Biochemist: A helical glutamate, with a hydrophobic neighbour on either side, stands out at this site on a VOC family protein from Pseudomonadota. The binder is an antibody Fv.

Target: MFHLSLPVADLNACELFYQDTFGATVQPLRDGVSNVRVFEAQLTFHERKDSAMTIEARTEMHFGHVVSIADWKVIHARVIEVGIPLVHCTVPARGHRGKLMVKDPSGNLIEINSSD

Starting design: VH: QVQLVESGGGVVRPGRSLRLSCAASGFTIRRFLVNWVRQAPGKGLEWVAYISYLTGETYYRDSVKGRFTISRDDSKNTLYLQMNSLRTEDTAVYYCARRRLSFIKDPDDDSKKDVWGLGTTVTVSS VL: DIVMTQSPLSLSVTPGEPASISCRSSQSLVLSNGNSQLDWYLQKPGHSPQLLIYLASNRASGVPDRFSGSGSGTEYTLKISRVEAEDVGVYYCMQYLESPYTFGQGTKLEIK

The predicted pose of the binder on its target:
């Protein structure tokens, strides 16, 4: 399983974001550290209130997942339901893969693509 | 019992300020999208603002941008609307309204219900 | 901004008779999952609004089955199969596909 460790400015906000936007499972490890299971991966968030990365640096990288068209539509509907603005959205159509992009509370850019 | 209670309305002259409060009980306001909605006397409903409970970003109708500020105090379980530079067209009953979230698991299923407060009246007149 | 247009704006109905209220949006409210981001509210005289129908066609908890919603794309309809005295008030459609969220003008229902 892929494993990524990230600094976040507000751990509670990131936990709620991934839970409510993507259906992530949150497991607190210790004060200021949580494991988040999402995208068939484990993200480990370390709270760093002084921010470990600039907004510019975070927007030059992104992570996410390639999902089925059905799952993409579920995520898309959830993003709308929770009121998160889409940075980018192309709905899947004949011959065109879907793509949605959102920012998490730390400015991390998340990309969800549909498969064929 | 899930409830929203608005307060802070009143009668003020144009150009003055008011701060509205929306106190939540029976649920954690941090976990939901709660809107401010207003209704001018004899008129329809008009969405005003919300703050994203996930990102903290704020959204406003164009006619109040730059004058109104929405905020949330999680320790008091309360949503606020700071209204500056008030105009006569801001005269309305102001409601806070919780939108249901279908994916939240709640043993008593209250998270799948919309909740509206009773409103607080703002009158802006000379 | 998505403009929501209701018709009629006023409706007078004999008790026991059906009523129908339409709501048109300036663009489609249908998400990729097939659901329409359209709710219906009733505001009874002297009360705050209450949810009747969500996602265009689902009755909210406690709403009588004489209320039904239908439609897709840009056209939506609320129907009351047999109007009762307690149904008086103003009906609003609302879209929440995108900010700013917008309401229709309202339809006032009265009893003849």
């Amino acid at each position: 399983m892929f494993h990524l460790s990230l600094p976040v400015a507000d751990l509670n906000a990131c936990e709620l974001f991934y839970q409510d936007t993507f259906g992530a499972t949150v497991q607190p490890l210790r004060d200021g550290v949580s494991n988040v299971r999402v995208f068939e991966a484990q993200l480990t968030f370390h709270e760093r209130k002084d921010s470990a990365m600039t907004i510019e640096a975070r927007t030059e990288m992104h992570f996410g997942h390639v999902v089925s068209i059905a799952d993409w539509k579920v995520i898309h509907a959830r993003v709308i339901e929770v009121g998160i603005p889409l940075v980018h959205c192309t709905v899947p159509a004949r011959g065109h893969r879907g793509k949605l992009m959102v920012k998490d509370p730390s400015g991390n850019l998340i990309e969800i693509n549909s498969s064929d | 019992q899930v409830q929203l209670v608005e307060s802070g309305g009143g009668v003020v002259r144009p150009g003055r300020s008011l701060r509205l409060s929306c106190a939540a009980s029976g649920f954690t306001i941090r976990r939901f999208l709660v809107n401010w909605v207003r209704q001018a006397p004899g008129k329809g409903l008009e969405w005003v603002a919300y703050i994203s409970y996930l990102t903290g970003e704020t959204y406003y109708r164009d006619s109040v941008k730059g004058r109104f500020t929405i905020s949330r105090d999680d320790s008091k379980n309360t949503l606020y609307l700071q209204m500056n530079s008030l105009r006569t067209e801001d005269t309305a009953v102001y409601y806070c309204a919780r939108r249901r979230l279908s994916f939240i698991k709640d043993p008593d299923d209250d998270s799948k219900k919309d909740v509206w407060g009773l409103g607080t009246t703002v009158t802006v007149s000379s | 901004d998505i403009v929501m247009t209701q018709s009629p704006l006023s409706l007078s109905v004999t008790p026991g008779e059906p009523a129908s209220i339409s709501c048109r949006s300036s663009q489609s409210l249908v998400l990729s999952n097939g659901n329409s981001q359209l709710d219906w509210y009733l505001q009874k005289p002297g009360h705050s609004p209450q949810l009747l129908i969500y996602l265009a066609s689902n009755r909210a908890s406690g709403v009588p089955d004489r209320f039904s919603g239908s439609g897709s794309g840009t056209e939506y309809t609320l129907k009351i199969s047999r109007v009762e005295a307690e149904d008086v008030g103003v009906y609003y459609c609302m879209q929440y596909l995108e900010s700013p969220y917008t309401f229709g003008q309202g339809t006032k229902l009265e009893i003849k």

Structural biologist: Every structure and outcome here is computed, with no assay behind it. Numbering is sequential along each chain. HC and LC mark the antibody's heavy and light chains, and unmarked residues are the target's.

Biochemist: What does the first step, HC L101N/S102H in CDR-H3, do?

Structural biologist: It ranks worse than the start. HC S102 hydrogen-bonds to that glutamate, E81, through both backbone and side chain, while HC L101 grazes it. Histidine may fit poorly there, but the variant has no reliable pose.

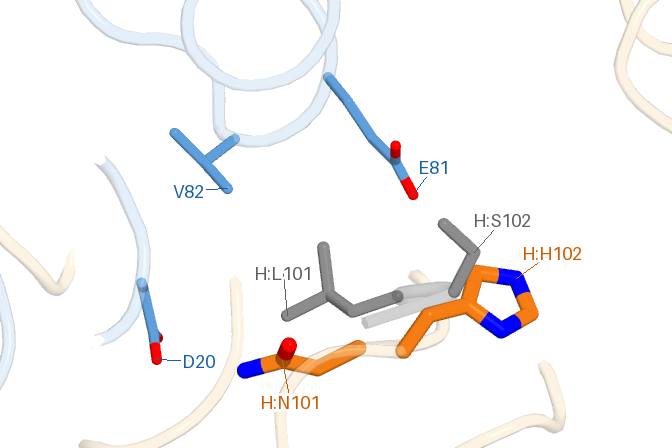
HC L101N/S102H near D20, E81 and V82, with old side chains gray, new ones orange and target residues blue. In every panel, a dashed line is a polar contact in that particular model; the text counts only contacts that most of the models share.

Biochemist: And HC R31Q with LC S32T, in each chain's first CDR?

Structural biologist: Predicted binding is reduced. HC R31 rests on L16, and LC S32 touches K73 and hydrogen-bonds to H76. Threonine keeps a hydroxyl but adds a branch; where either replacement sits is uncertain.

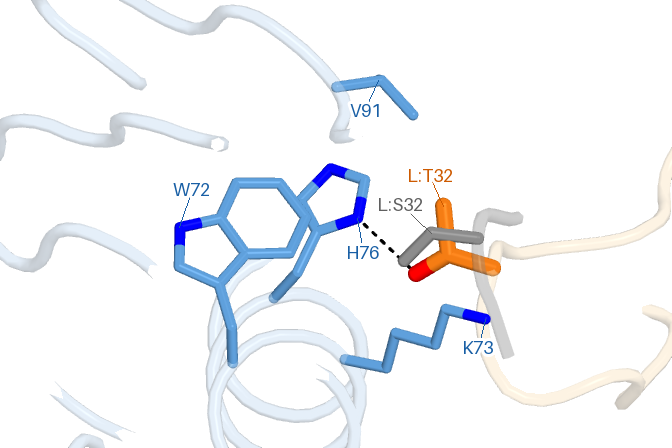
LC S32T beside target W72, K73, H76 and V91.

Biochemist: What about HC L101N with LC Q37A?

Structural biologist: That is expected to be a weaker binder. LC Q37, in CDR-L1, lies against I80, which alanine may not reach. Both variants with HC L101N fare worse, though neither isolates it.

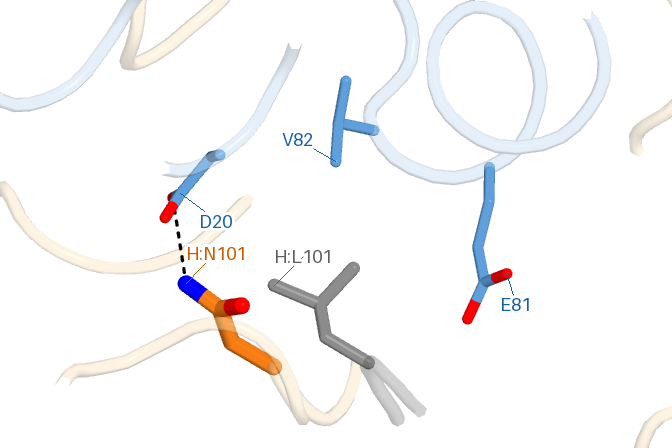
HC L101N near target D20, E81 and V82.

Biochemist: How does LC L31T/S32I fare?

Structural biologist: It ranks worse. LC L31 covers A77 and I80, and threonine offers less hydrophobic surface. Isoleucine lacks the hydroxyl that LC S32 offers H76. Without a dependable pose, both explanations are inferences.

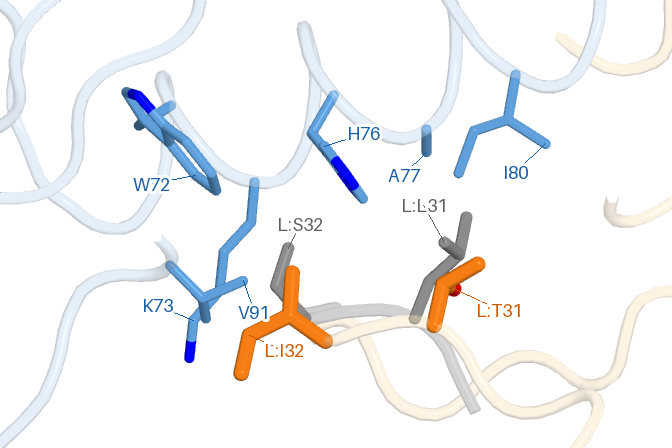
LC L31T/S32I with target H76, A77 and I80.

Biochemist: And HC Y53H with LC L97F?

Structural biologist: The pair is expected to reduce affinity. HC Y53, in CDR-H2, hydrogen-bonds to D20 and leans on V82, while LC L97, in CDR-L3, just brushes I80. Neither new ring is placed with confidence, leaving the cause open.

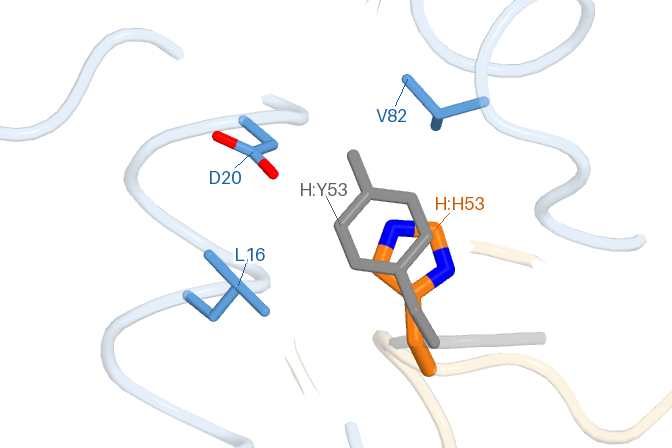
HC Y53H among target L16, D20 and V82.

Biochemist: What about two methionines, HC R99M/F103M?

Structural biologist: Predicted binding is reduced, so the start remains the running best. HC R99 hydrogen-bonds to the E81 backbone, and HC F103 lies against D20, R78, E81 and V82. Methionine supplies neither a side-chain donor nor a flat ring, which may explain the loss.

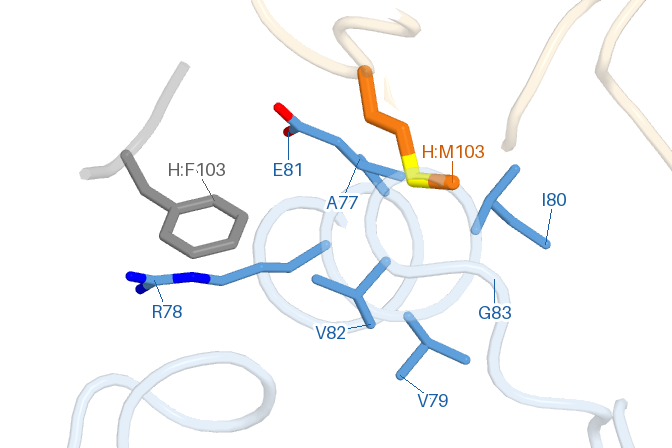
HC F103M, laid onto the earlier pose, along target A77 to G83.

Biochemist: How about HC Y53A with LC E98Q?

Structural biologist: It ranks far better and becomes the running best. The tyrosine's bond to D20 goes, but HC A53 touches V82 and forms a backbone-to-backbone hydrogen bond with it. HC R30 gains a salt bridge to D10, HC L33 meets V82, and HC S52 meets G83. In exchange, HC Y50 loses its bond to G83, and HC L54 leaves D20 and V82. The smaller residue plausibly lets the loop settle closer. LC position 98 makes no steady contact either way, but its contribution cannot be separated.

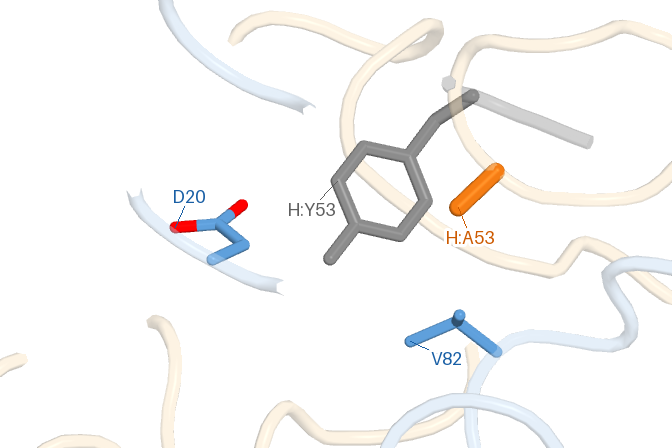
HC Y53A beside target D20 and V82.

Biochemist: From there, what does HC E57N/S102A do?

Structural biologist: Predicted binding is sharply reduced. HC E57, in CDR-H2, rests on P85, and HC S102 still holds E81. Alanine removes the bonding hydroxyl, a likely cost, although the new arrangement is unresolved.

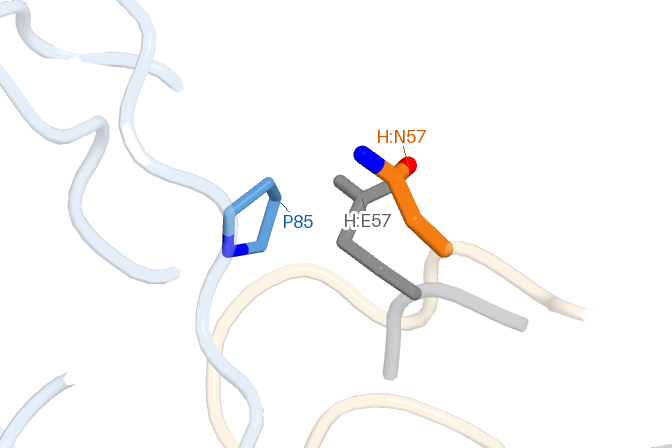
HC E57N, laid onto the earlier pose, by target P85.

Biochemist: And HC L54Q/L101Y?

Structural biologist: This step ranks far worse. HC Q54 keeps the leucine's contacts with L16 and F17, and HC Y101 presses more fully against E81 and V82. However, HC R31 leaves L16, and HC S52 and HC T55 leave I84. A polar amide may suit that hydrophobic patch poorly.

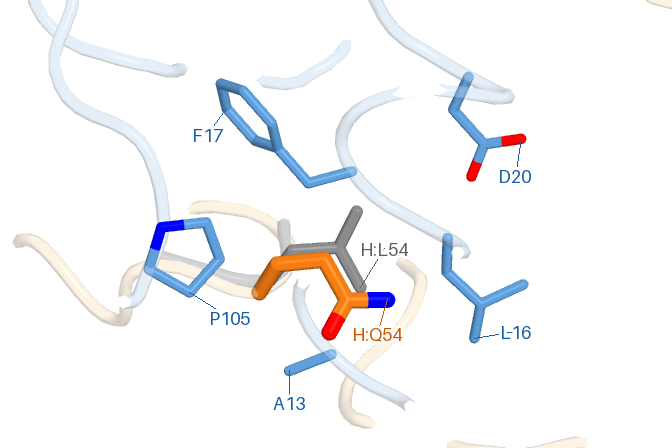
HC L54Q near target A13, L16 and F17.

Biochemist: What happens with HC R100K and LC Q37F?

Structural biologist: The result is expected to be a much weaker binder. The original residues only skim E81 and I80, respectively, and the variant cannot be placed reliably, so the contacts don't explain it.

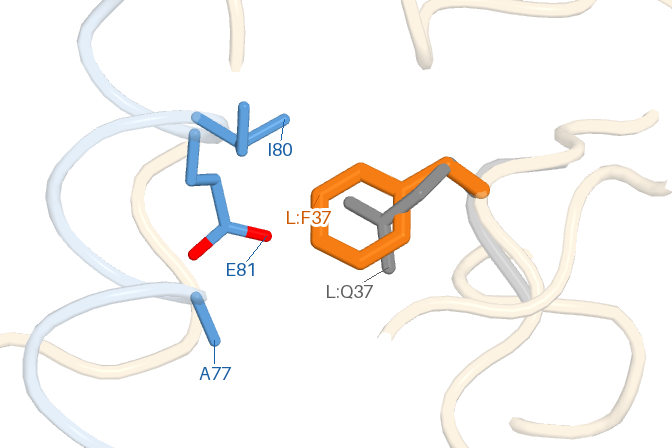
LC Q37F by target A77, I80 and E81.

Biochemist: And HC A53R/L54G?

Structural biologist: It ranks far worse. HC R53 gains a salt bridge to D20 and a hydrogen bond to the L16 backbone, but loses the backbone bond with V82. Glycine gives up the leucine's packing against L16 and F17, and HC Y50 and HC S52 slip off G83. New polar contacts apparently cannot replace that close fit.

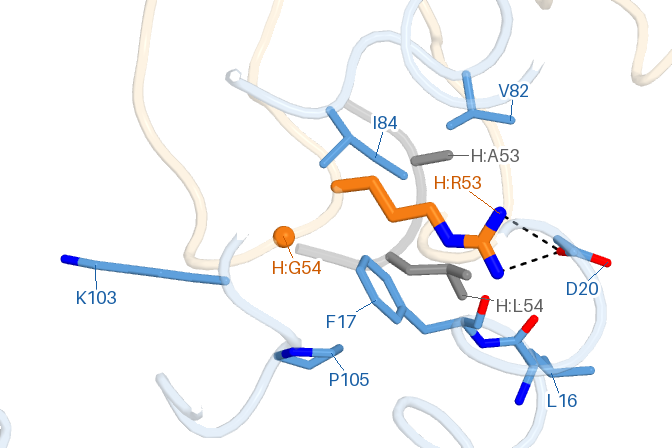
HC A53R/L54G with target L16, F17, D20 and V82.

Biochemist: What about HC S102L/F103L?

Structural biologist: It is expected to reduce affinity greatly. Leucine cannot reproduce the serine's side-chain bond to E81, and may fit D20 and R78 less well than the phenylalanine does. No trustworthy pose confirms either idea.

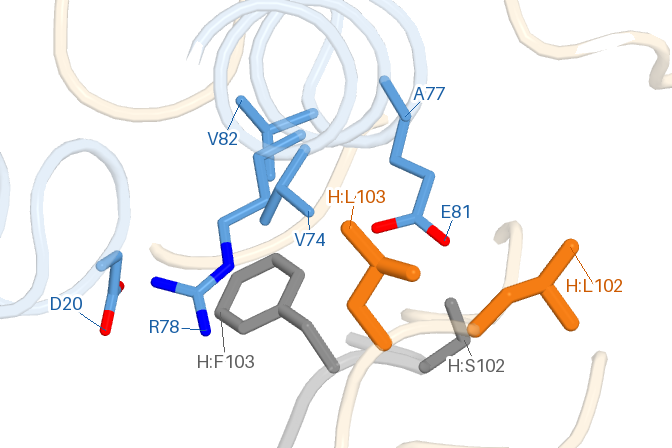
HC S102L/F103L near target D20, R78 and E81.

Biochemist: And HC F103L paired with LC L31F?

Structural biologist: That ranks far worse too. LC L31 sits against H76, A77 and I80, where a ring might crowd the helix. The pose is uncertain, and HC F103L, shared with the previous step, could also be responsible.

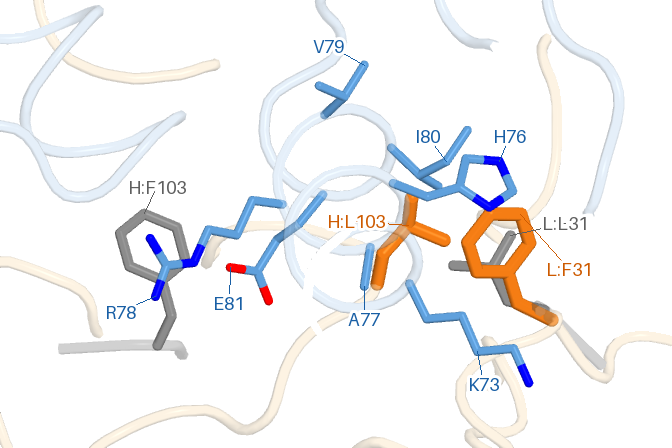
HC F103L and LC L31F, laid onto the earlier pose, along target H76 to E81.

Biochemist: How do the charge changes in HC E57R/S102D fare?

Structural biologist: Predicted binding is greatly reduced. HC R57 trades P85 for a salt bridge with E15 and hydrogen bonds to target R30, V33 and S34, suggesting a shifted pose. HC D102 has no steady contact, and HC R99 loses its bond to E81. Repulsion between the aspartate and E81 is a plausible cause.

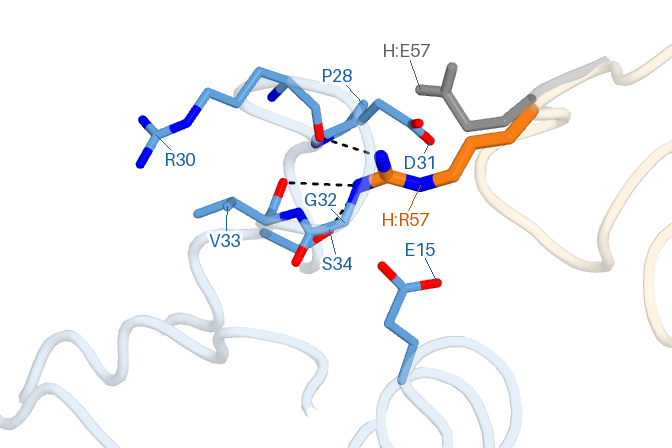
HC E57R, with the old binder laid onto the new pose, near target E15, R30, V33 and S34.

Biochemist: And HC F103E with LC Q37M?

Structural biologist: Predicted binding is improved, making this the running best. HC E103 keeps contact with R78, adds A77 and E81, and hydrogen-bonds through its backbone to R78 and E81, while HC I104 takes over at D20. LC M37 settles onto I80, which the glutamine only grazes in the preceding design. Together these gains seem to outweigh placing a negative charge near E81.

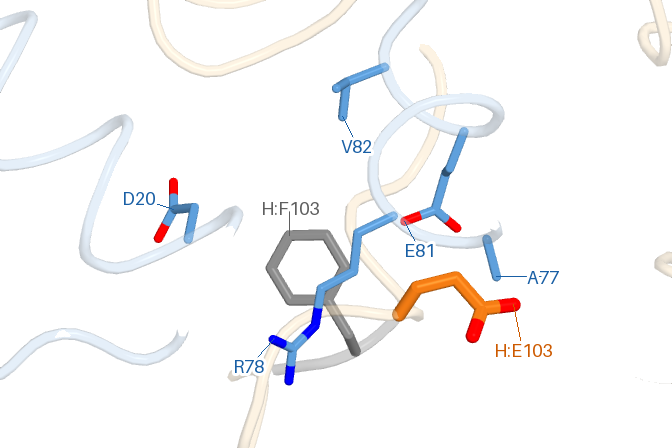
HC F103E among target D20, A77, R78 and E81.

Biochemist: What does HC L33G with LC Y101L do?

Structural biologist: It ranks far worse. HC L33, in CDR-H1, covers V82, while LC Y101, in CDR-L3, lightly touches I80 and G83. Glycine probably leaves a gap over V82, though the variant's placement is unclear.

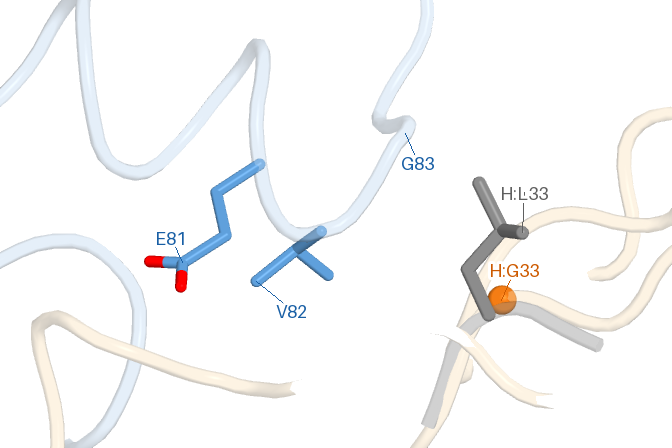
HC L33G beside target E81, V82 and G83.

Biochemist: Which design is best overall?

Structural biologist: The one carrying HC Y53A/F103E and LC Q37M/E98Q. It ranks far better than the start, with a moderately confident predicted interface.

Final design: VH: QVQLVESGGGVVRPGRSLRLSCAASGFTIRRFLVNWVRQAPGKGLEWVAYISALTGETYYRDSVKGRFTISRDDSKNTLYLQMNSLRTEDTAVYYCARRRLSEIKDPDDDSKKDVWGLGTTVTVSS VL: DIVMTQSPLSLSVTPGEPASISCRSSQSLVLSNGNSMLDWYLQKPGHSPQLLIYLASNRASGVPDRFSGSGSGTEYTLKISRVEAEDVGVYYCMQYLQSPYTFGQGTKLEIK

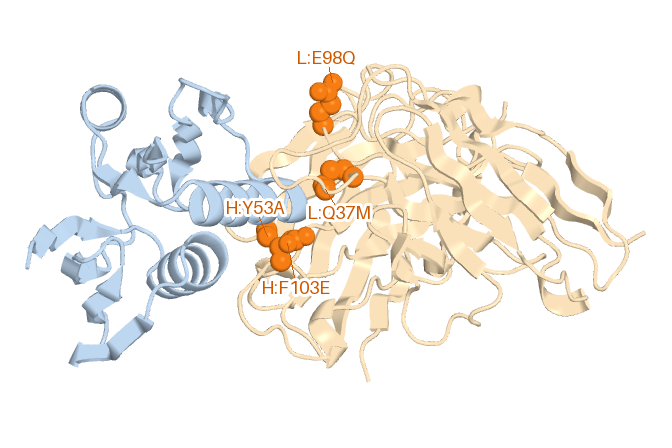
The final complex, with the target pale blue, the binder pale orange and side chains that differ from the start as orange spheres.

Biochemist: So what does this target want from a binder?

Structural biologist: The mutations all come in pairs, so individual preferences are inferred. The predictions favor a small residue at HC 53, allowing a backbone bond to V82, with leucines at HC 33 over V82 and HC 54 over L16 and F17. Around E81, they favor serine at HC 102 and the backbone bonds seen with glutamate at HC 103. I80 suits nonaromatic hydrophobic side chains, such as LC L31 and LC M37. They disfavor designs that replace the HC 102 serine, strip those leucines or make them polar, or put phenylalanine at LC 31 or LC 37. A new salt bridge appears to be a poor trade for the close fit along E81 to I84.